Student: The target is the DUF7344 domain-containing protein from Halorussus marinus, and the binder is a nanobody.

Target sequence: MPEYALADERADDVSAAFELLSSARRRGVLYAADRGTETSVEALAERIATWLGDPDASTVALSLRHTHLPKLADAGVVEYDSERGTVELTDGVSDLEPYLASISDSDAGRTSGRRASELNA

Starting nanobody, numbered straight along the chain as shown: QVQLQESGGGLVQAGGSLRLSCAASERISGFLAMGWFRQAPGREREFLAQITTRSGSTYYAESVKDRTTISRDNAKNTVYLEMNNLNADDTGIYFCAAAKKLLPTSAEEYAYWGQGTQVTVSS

Folding the sequences together gives this model.
């Protein structure tokens, strides 16, 4: 991997954002979780499984607990309480907004506008 | 506890403009997004515009994007909707909404709703 970006901190931030967002399951957590209210890992897994067409939400939940939520928490974009099995978005998620905006249309298959009647709930 | 109150509705002439306000009882920075919807008689509630509360990024329904502007004033805890070149199809109840989700894609992802303000466009 080349390391000749002169704005190292900005280039590192971009690389970290893309790595963090490289998983549909991690993006699913960011779409489905709330700021200021806890959401259970099980609720997140059910929503992600439905979105991705995966009939096995329990396998999704295991991957969230063991891989994805620790990674999101380490990046400071969620608070993950592994003992209670709950997740909450932090203010840090706003740093990912520009990247997610360019991706979320592809995830929903739609334009930059977000519509209940056009995109499904 | 969160309350949203729309104002600025009423009777407007076709070809005219509207400016709606939505005052929040708490700081709008406590949400991730605020949006405007409308509902015409006999139709489903329709998304119009969304603004992210931290970055101020704006998103519009394709059908109205050419004549609609959403904006915010964090100091006043207020979000605005401006819409120009109104026609009879713009008649309906306009709702302000707020979300704790990032980049909501449906009305169900908006947790808080105002009671709505009637806009009637006459010819």
């Amino acid at each position: 991997m080349p390391e000749y970006a002169l704005a190292d901190e900005r280039a590192d931030d971009v690389s970290a954002a893309f790595e963090l967002l490289s998983s549909a399951r991690r993006r699913g957590v960011l779409y489905a979780a709330d700021r200021g209210t806890e959401t259970s890992v099980e609720a997140l897994a059910e929503r992600i499984a439905t979105w991705l067409g995966d009939p096995d939400a329990s396998t999704v939940a295991l991957s969230l607990r063991h891989t994805h939520l620790p990674k999101l928490a380490d990046a400071g974009v969620v608070e993950y309480d592994s003992e209670r099995g709950t997740v909450e978005l932090t203010d840090g998620v706003s740093d990912l907004e520009p990247y997610l905006a360019s991706i979320s249309d592809s995830d929903a298959g739609r334009t930059s506008g977000r519509r209940a009647s056009e995109l499904n709930a | 506890q969160v309350q949203l109150q729309e104002s600025g509705g009423g009777l407007v002439q076709a070809g005219g403009s509207l400016r709606l306000s939505c005052a929040a009882s708490e700081r709008i920075s406590g949400f991730l997004a605020m949006g405007w919807f409308r509902q015409a008689p006999g139709r489903e509630r329709e998304f119009l515009a969304q603004i992210t509360t931290r970055s101020g990024s704006t998103y519009y329904a394709e059908s109205v994007k050419d004549r609609t502007t959403i904006s915010r004033d964090n100091a006043k805890n207020t979000v605005y909707l401006e819409m120009n070149n109104l026609n009879a199809d713009d008649t309906g109840i306009y709702f302000c909404a707020a979300a704790k989700k990032l980049l909501p894609t449906s009305a169900e992802e908006y947790a808080y709703w105002g009671q709505g303000t009637q806009v009637t466009v006459s010819s």

Tutor: Every structure and every effect we discuss is computed, inferred from how a structure prediction model judges the interface; none is measured.

Student: The first variant has three changes in CDR3: P to N at position 104, S to I at 106 and E to D at 108. None of the old residues has a steady contact with the target. Claim: this variant and the current lead bind about equally. True or false?

Tutor: False; the variant is predicted to bind far worse, so the starting design stays the current lead. The model no longer settles on a placement for the new residues. The lost contacts can't explain that, since there were none to lose. Perhaps the loop's own shape suffers, but three changes together can't show which one matters.

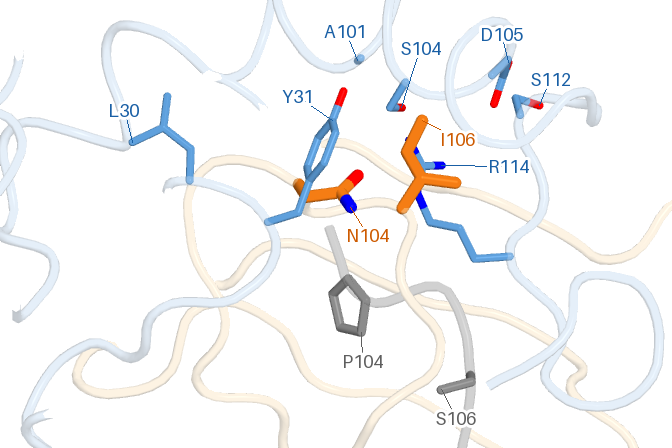
Close-up of P104N and S106I laid onto the earlier design's pose, with old side chains gray, new ones orange and target residues such as L30, Y31 and A101 blue. Dashes in these pictures mark polar contacts in a single prediction; a bond that most other predictions lack is treated as absent in the text.

Student: Next is a single change, K to S at position 101 in CDR3. The binder's K101 forms a salt bridge with the target's D34, and its side chain also hydrogen-bonds to the backbone of A32. The target's R47, a like charge, is nearby. Will S let the binder engage more strongly?

Tutor: No, far less strongly, by prediction. The lead is unchanged, and S101 has no reliably modelled position. The likely reason is charge: S is short and neutral, so it can't replace the salt bridge to D34. Losing the like charge near R47 evidently doesn't make up for that.

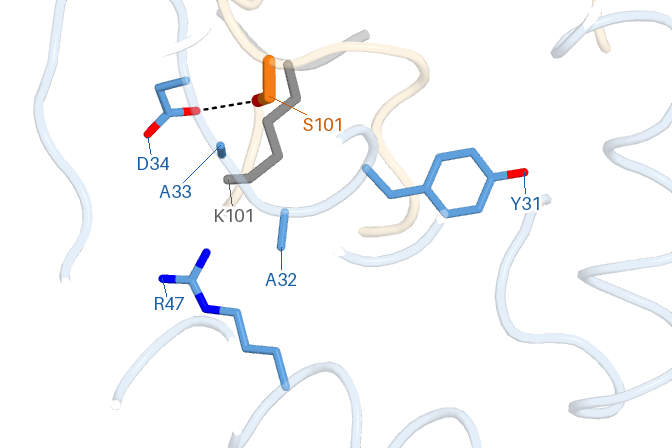
Close-up of K101S, with the target's Y31, A32, A33, D34 and R47.

Student: This variant combines T to S at position 52 in CDR2 with L to V at 103 and T to E at 105, both in CDR3. T52 hydrogen-bonds to the target's E97, L103 packs against L100 and A101, and T105 only grazes R115 and L119. I need a binder at least as good as the current lead. Does this clear the bar?

Tutor: No, it is predicted to fall far short, and the lead stays. No trustworthy interface emerges for any of the three. V is smaller than L, so it may fill the space beside L100 and A101 less well, but the changes aren't separated.

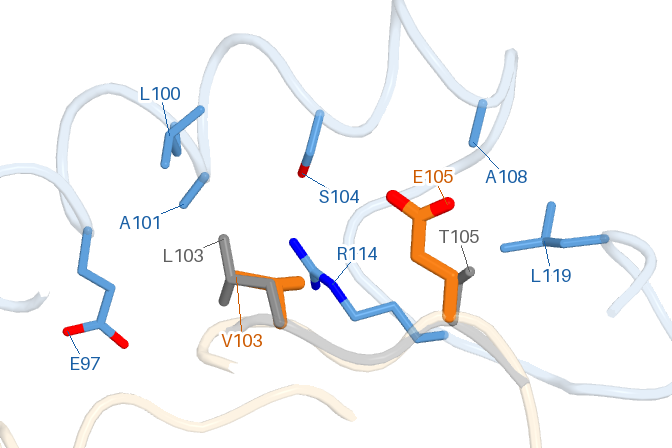
Close-up of L103V and T105E laid onto the earlier design's pose, with target residues including E97, L100, A101 and L119.

Student: Now F to I at position 31 in CDR1, Q to E at 50 in CDR2 and L to P at 102 in CDR3. F31 makes only slight contact with the target's R35, Q50 has no steady contact, and L102 packs on E97 and L100. Would this disrupt binding?

Tutor: Yes, severe disruption is predicted, and the lead holds. The modelled docking becomes uncertain. P is rigid and gives up L's larger greasy side chain, which may hurt at 102. Still, the share of each change is unknown.

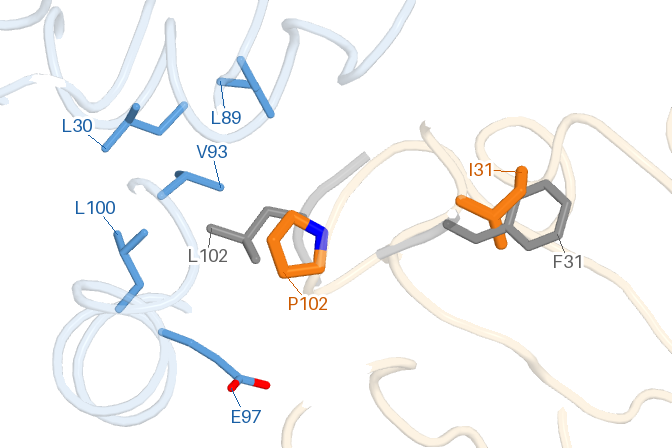
Close-up of L102P and F31I laid onto the earlier design's pose, with the target's L30, L89, V93, E97 and L100.

Student: The next set is L to F at position 32 in CDR1, with S to G at 57 and Y to S at 59 in CDR2. L32 packs on the target's R35 and V93, S57 lightly meets E97, and Y59 packs on A101 and S112. Does this weaken the interaction?

Tutor: Yes, it is predicted to weaken it, though the model still gives a readable pose. The lead stays. F32 keeps R35 and V93 and adds L89, while G57 and S59 have no steady contact. The pose shifts, G30's backbone hydrogen-bonds to R35, and L102 reaches V93. Losing Y59's aromatic ring may outweigh those gains, but the trio doesn't isolate it.

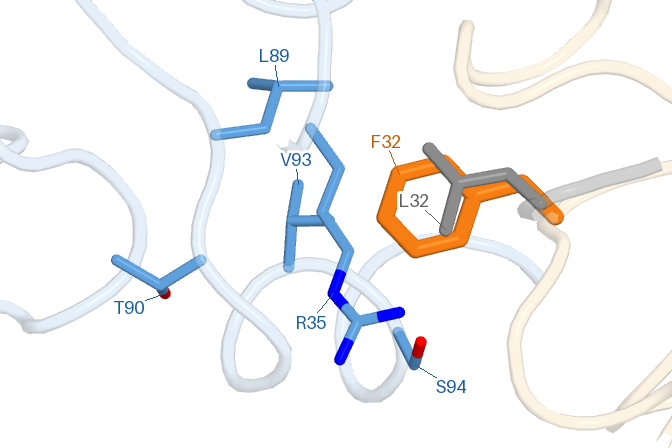
Close-up of L32F, with the target's R35, L89, T90, V93 and S94.

Student: Here is one change alone, Q to W at position 50 in CDR2, where Q50 has no steady contact with the target. Should it be considered a gain-of-binding variant?

Tutor: No, it is predicted to lose binding, and the lead stays. W50 does pack on the target's A101, and L102 and L103 pick up L30, V93 and Y31. But the pose shifts, L103 leaves A101, and the salt bridge between the binder's E109 and the target's R47 disappears. The bulky ring probably gains its own contact at its neighbors' expense.

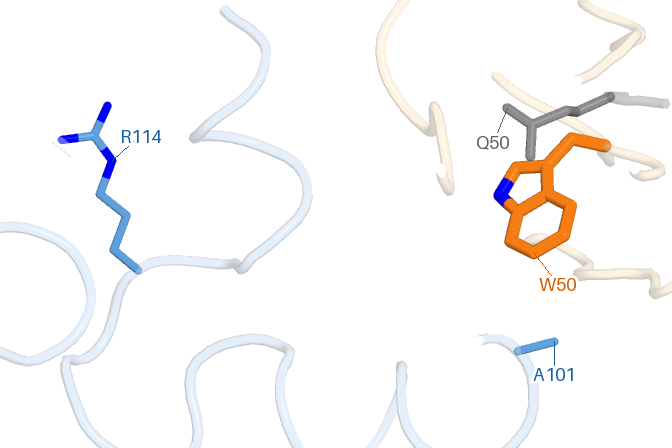
Close-up of Q50W, with the target's A101 and R114.

Student: Next, F to K at position 31 in CDR1, R to I at 54 in CDR2 and L to I at 103 in CDR3. F31 just brushes the target's R35, R54 packs on S94, and L103 packs on L100 and A101. Claim: this binds about as well as the current lead. True or false?

Tutor: False; it is predicted to bind far worse, so the lead remains. The model offers no dependable placement. K31 would put a positive charge near R35, a plausible source of repulsion, though the blame can't be divided among the three.

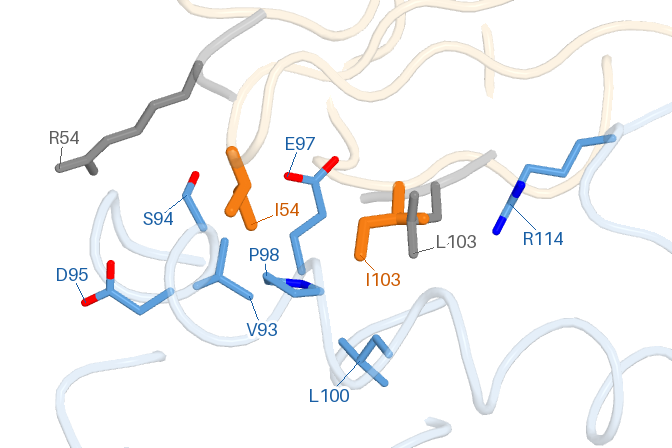
Close-up of R54I and L103I laid onto the earlier design's pose, with target residues including S94, E97, P98 and L100.

Student: This one has R to Q at position 54 and S to H at 55, both in CDR2, plus P to Y at 104 in CDR3. R54 packs on the target's S94, S55 hydrogen-bonds to E97, and P104 has no steady contact. Will the binder engage more strongly?

Tutor: No, far less strongly in the predictions, and the lead is kept. None of the new side chains is placed with confidence. H is much larger than S and may not fit where S55 meets E97, but the other two changes could contribute as well.

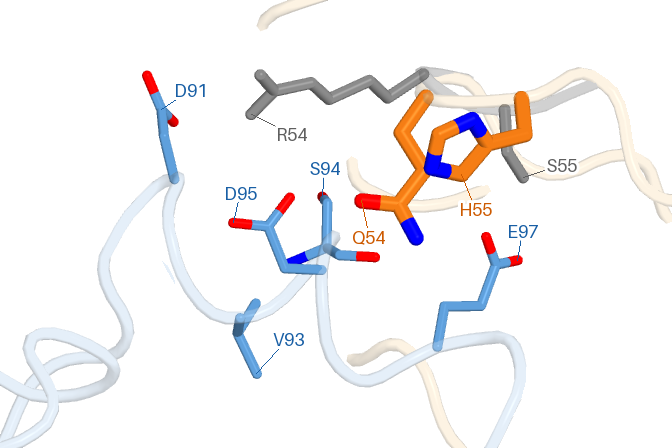
Close-up of R54Q and S55H laid onto the earlier design's pose, with the target's D91, V93, S94, D95 and E97.

Student: Position 31 again, now alone: F to D in CDR1. F31 has only that faint contact with the target's R35. Does D31 match the current lead or better it?

Tutor: Neither; it is predicted to fall far short, and the lead stays. An acid near R35 might sound favorable, yet no believable pose results. F31's slight contact doesn't explain so large a drop. Its role may lie within the binder, which these contacts can't show.

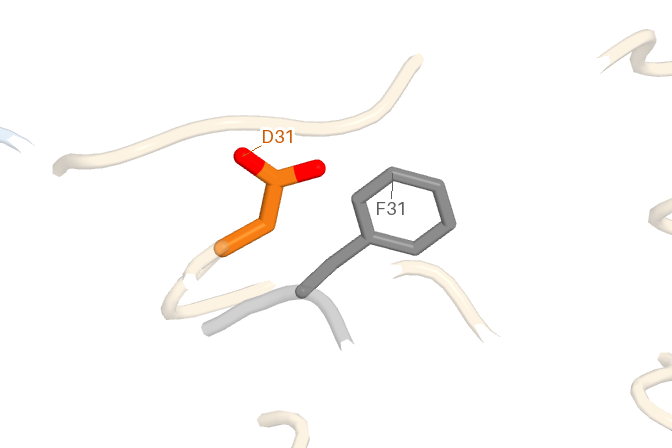
Close-up of F31D laid onto the earlier design's pose, with no target residue near enough to be drawn.

Student: Another single change, T to A at position 105 in CDR3. T105 lies at the edge, only just touching the target's R115 and L119. Would A disrupt binding?

Tutor: Yes, strongly, according to the model, and the lead is unchanged. The interface can no longer be resolved. Such marginal contacts don't account for the size of the loss, and I'd leave the cause open.

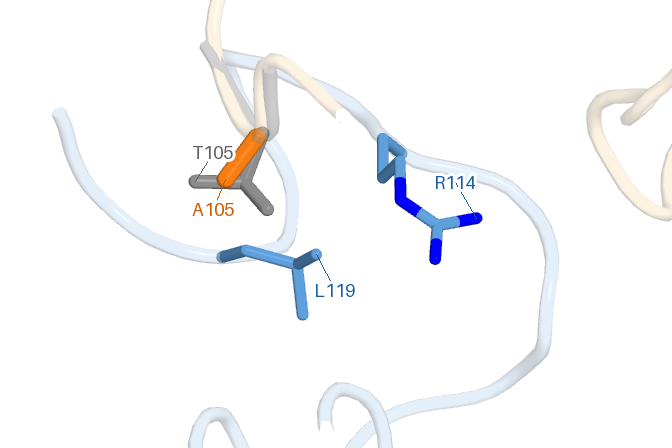
Close-up of T105A laid onto the earlier design's pose, with the target's R114 and L119.

Student: Back to position 101 in CDR3, with K to P. K101 still has its salt bridge to the target's D34 and its hydrogen bond to the backbone of A32. Does P weaken the interaction?

Tutor: Yes, it is predicted to weaken it greatly, and the lead stays. P101 has no settled position. Like S, P carries no charge to pair with D34, so both single changes fit the idea that K's charge matters here.

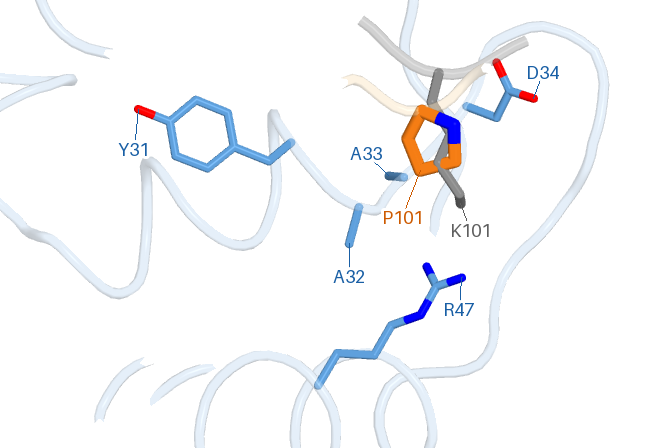
Close-up of K101P, with the target's Y31, A32, A33, D34 and R47.

Student: Three CDR3 changes now: K to S at position 100, L to V at 103 and E to Y at 109. K100 shares a backbone-to-backbone hydrogen bond with the target's R35, packs on it and hydrogen-bonds to T37. L103 packs on L100 and A101, and E109 forms a salt bridge with R47. Is this a gain-of-binding variant?

Tutor: No, a large loss of binding is predicted, and the lead stands. The modelled complex loses its definition. Y109 can't supply the negative charge that pairs with R47, which is one likely cost among three changes.

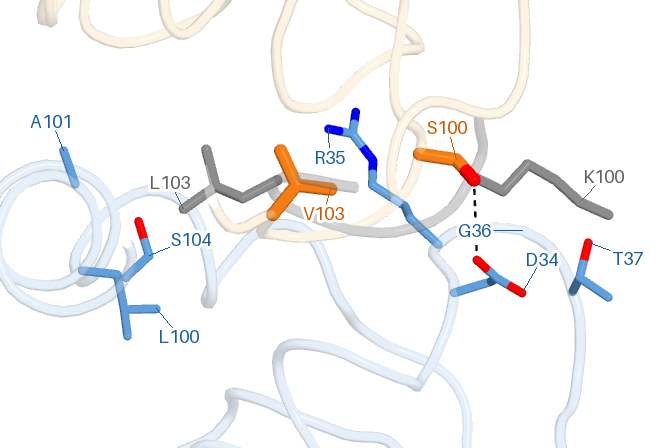
Close-up of K100S and L103V, with the target's D34, R35, T37, L100 and A101 among those drawn.

Student: This variant has T to K at position 52 and R to F at 54 in CDR2, with L to D at 103 in CDR3. T52 hydrogen-bonds to the target's E97, R54 packs on S94, and L103 packs on L100 and A101. Claim: it binds about as well as the current lead. True or false?

Tutor: True, about equally, as predicted, so the lead isn't replaced. The binder sits differently, though. K52 forms a salt bridge with the target's D34 and a hydrogen bond to the backbone of A33. F54 packs on Y31, W51, D107 and A108, and D103 meets R35. New charge pairing and aromatic packing may offset what was lost, but only in this other pose.

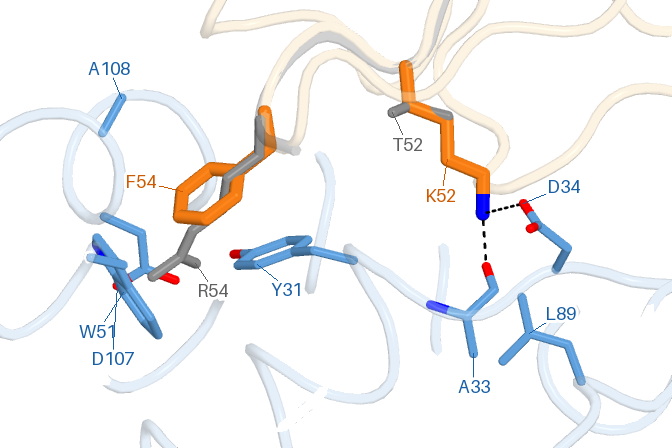
Close-up of T52K and R54F, the old binder laid onto the new pose, with target residues including Y31, D34, W51 and D107.

Student: Next, S to G at position 29 in CDR1, Y to L at 59 in CDR2 and K to S at 101 in CDR3. S29's backbone hydrogen-bonds to the target's R35, Y59 packs on A101 and S112, and K101 pairs with D34. Will this engage the target more strongly?

Tutor: No, far less strongly by prediction, and the lead is retained. The model finds no pose it can stand behind. K101S alone already had a large predicted cost, so losing that charge probably contributes; the other two changes remain unresolved.

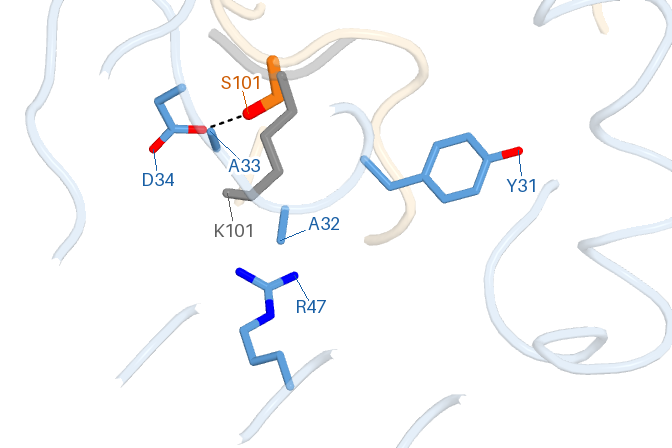
Close-up of K101S in this variant, with the target's Y31, A32, A33, D34 and R47.

Student: Position 103 by itself: L to T in CDR3. L103 packs on the target's L100 and A101. Does T clear the bar set by the current lead?

Tutor: No, it is predicted to fall far short, and the lead stays. T103 can't be placed reliably. T is shorter and more polar than L, so it likely suits the greasy surface of L100 and A101 poorly.

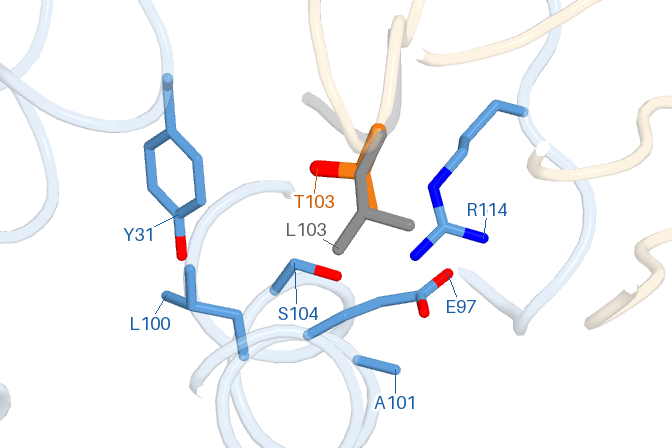
Close-up of L103T laid onto the earlier design's pose, with target residues including Y31, E97, L100 and A101.

Student: Three CDR2 changes: T to G at position 52, R to G at 54 and S to V at 57. T52 hydrogen-bonds to the target's E97, R54 packs on S94, and S57 lightly meets E97. Would they disrupt binding?

Tutor: No, they are predicted to enhance it. All three are carried forward, and this variant becomes the current lead. G52 and G54 make little contact, while V57 packs on E97 and P98. The pose shifts: S55 and L103 now pack on E97 and L102 on V93, although E109's salt bridge with R47 is lost. V57's greasy contact with P98 may help, but the changes aren't separated.

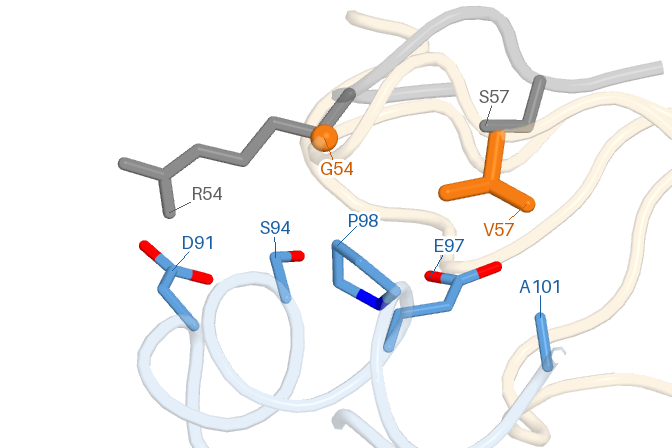
Close-up of R54G and S57V, with the target's D91, S94, E97, P98 and A101.

Student: On that new lead, L to M at position 103 in CDR3. L103 now packs on the target's E97, L100 and A101. Does M weaken the interaction?

Tutor: No, the interaction is predicted to tighten. M103 is carried forward, giving a new lead. It keeps all three contacts, and Y59 gains a hydrogen bond to E97. M is long, flexible and nonpolar, which probably suits this surface.

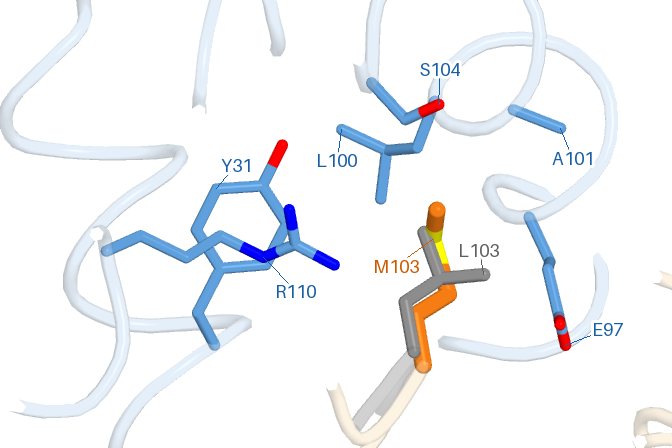
Close-up of L103M, with target residues including Y31, E97, L100 and A101.

Student: So which design is the overall best?

Tutor: This last one, with G52, G54, V57 and M103. It is predicted to bind far better than the start.

Final nanobody: QVQLQESGGGLVQAGGSLRLSCAASERISGFLAMGWFRQAPGREREFLAQIGTGSGVTYYAESVKDRTTISRDNAKNTVYLEMNNLNADDTGIYFCAAAKKLMPTSAEEYAYWGQGTQVTVSS

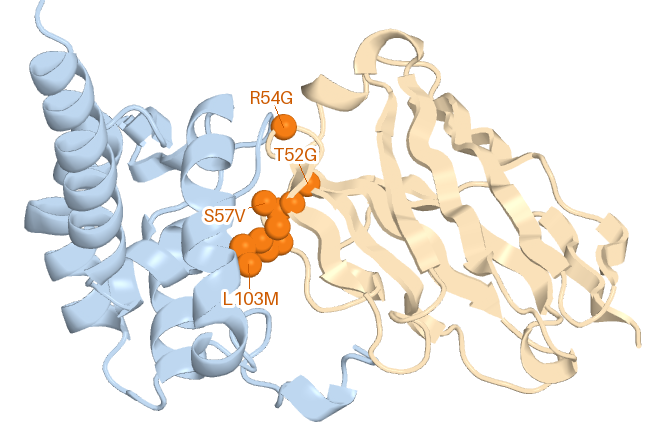
The whole final complex, target pale blue and binder pale orange, with the side chains that differ from the start as orange spheres.

Student: What does this target want from a binder?

Tutor: The predictions favor three things. First, charge that matches: a positive side chain at 101 for D34, where both S and P alone cost a great deal, and an acid at 109 for R47, though E109 was only changed alongside others.

Second, a long, nonpolar side chain at 103 against L100 and A101. M beats L, and T alone fails badly. V and I appear only in failing combinations, and D holds level only in a different pose. L32 and L102 add greasy contacts near V93.

Third, a compact CDR2 around E97: S55 and Y59 contact it in the final model, and V57 packs on it and P98. G at 52 and 54 is compatible with that, but its separate value is untested.

Avoid W at 50, and be wary of changing F31 or T105: they touch the target little, yet D31 and A105 alone are predicted to be very costly, for reasons the contacts don't reveal.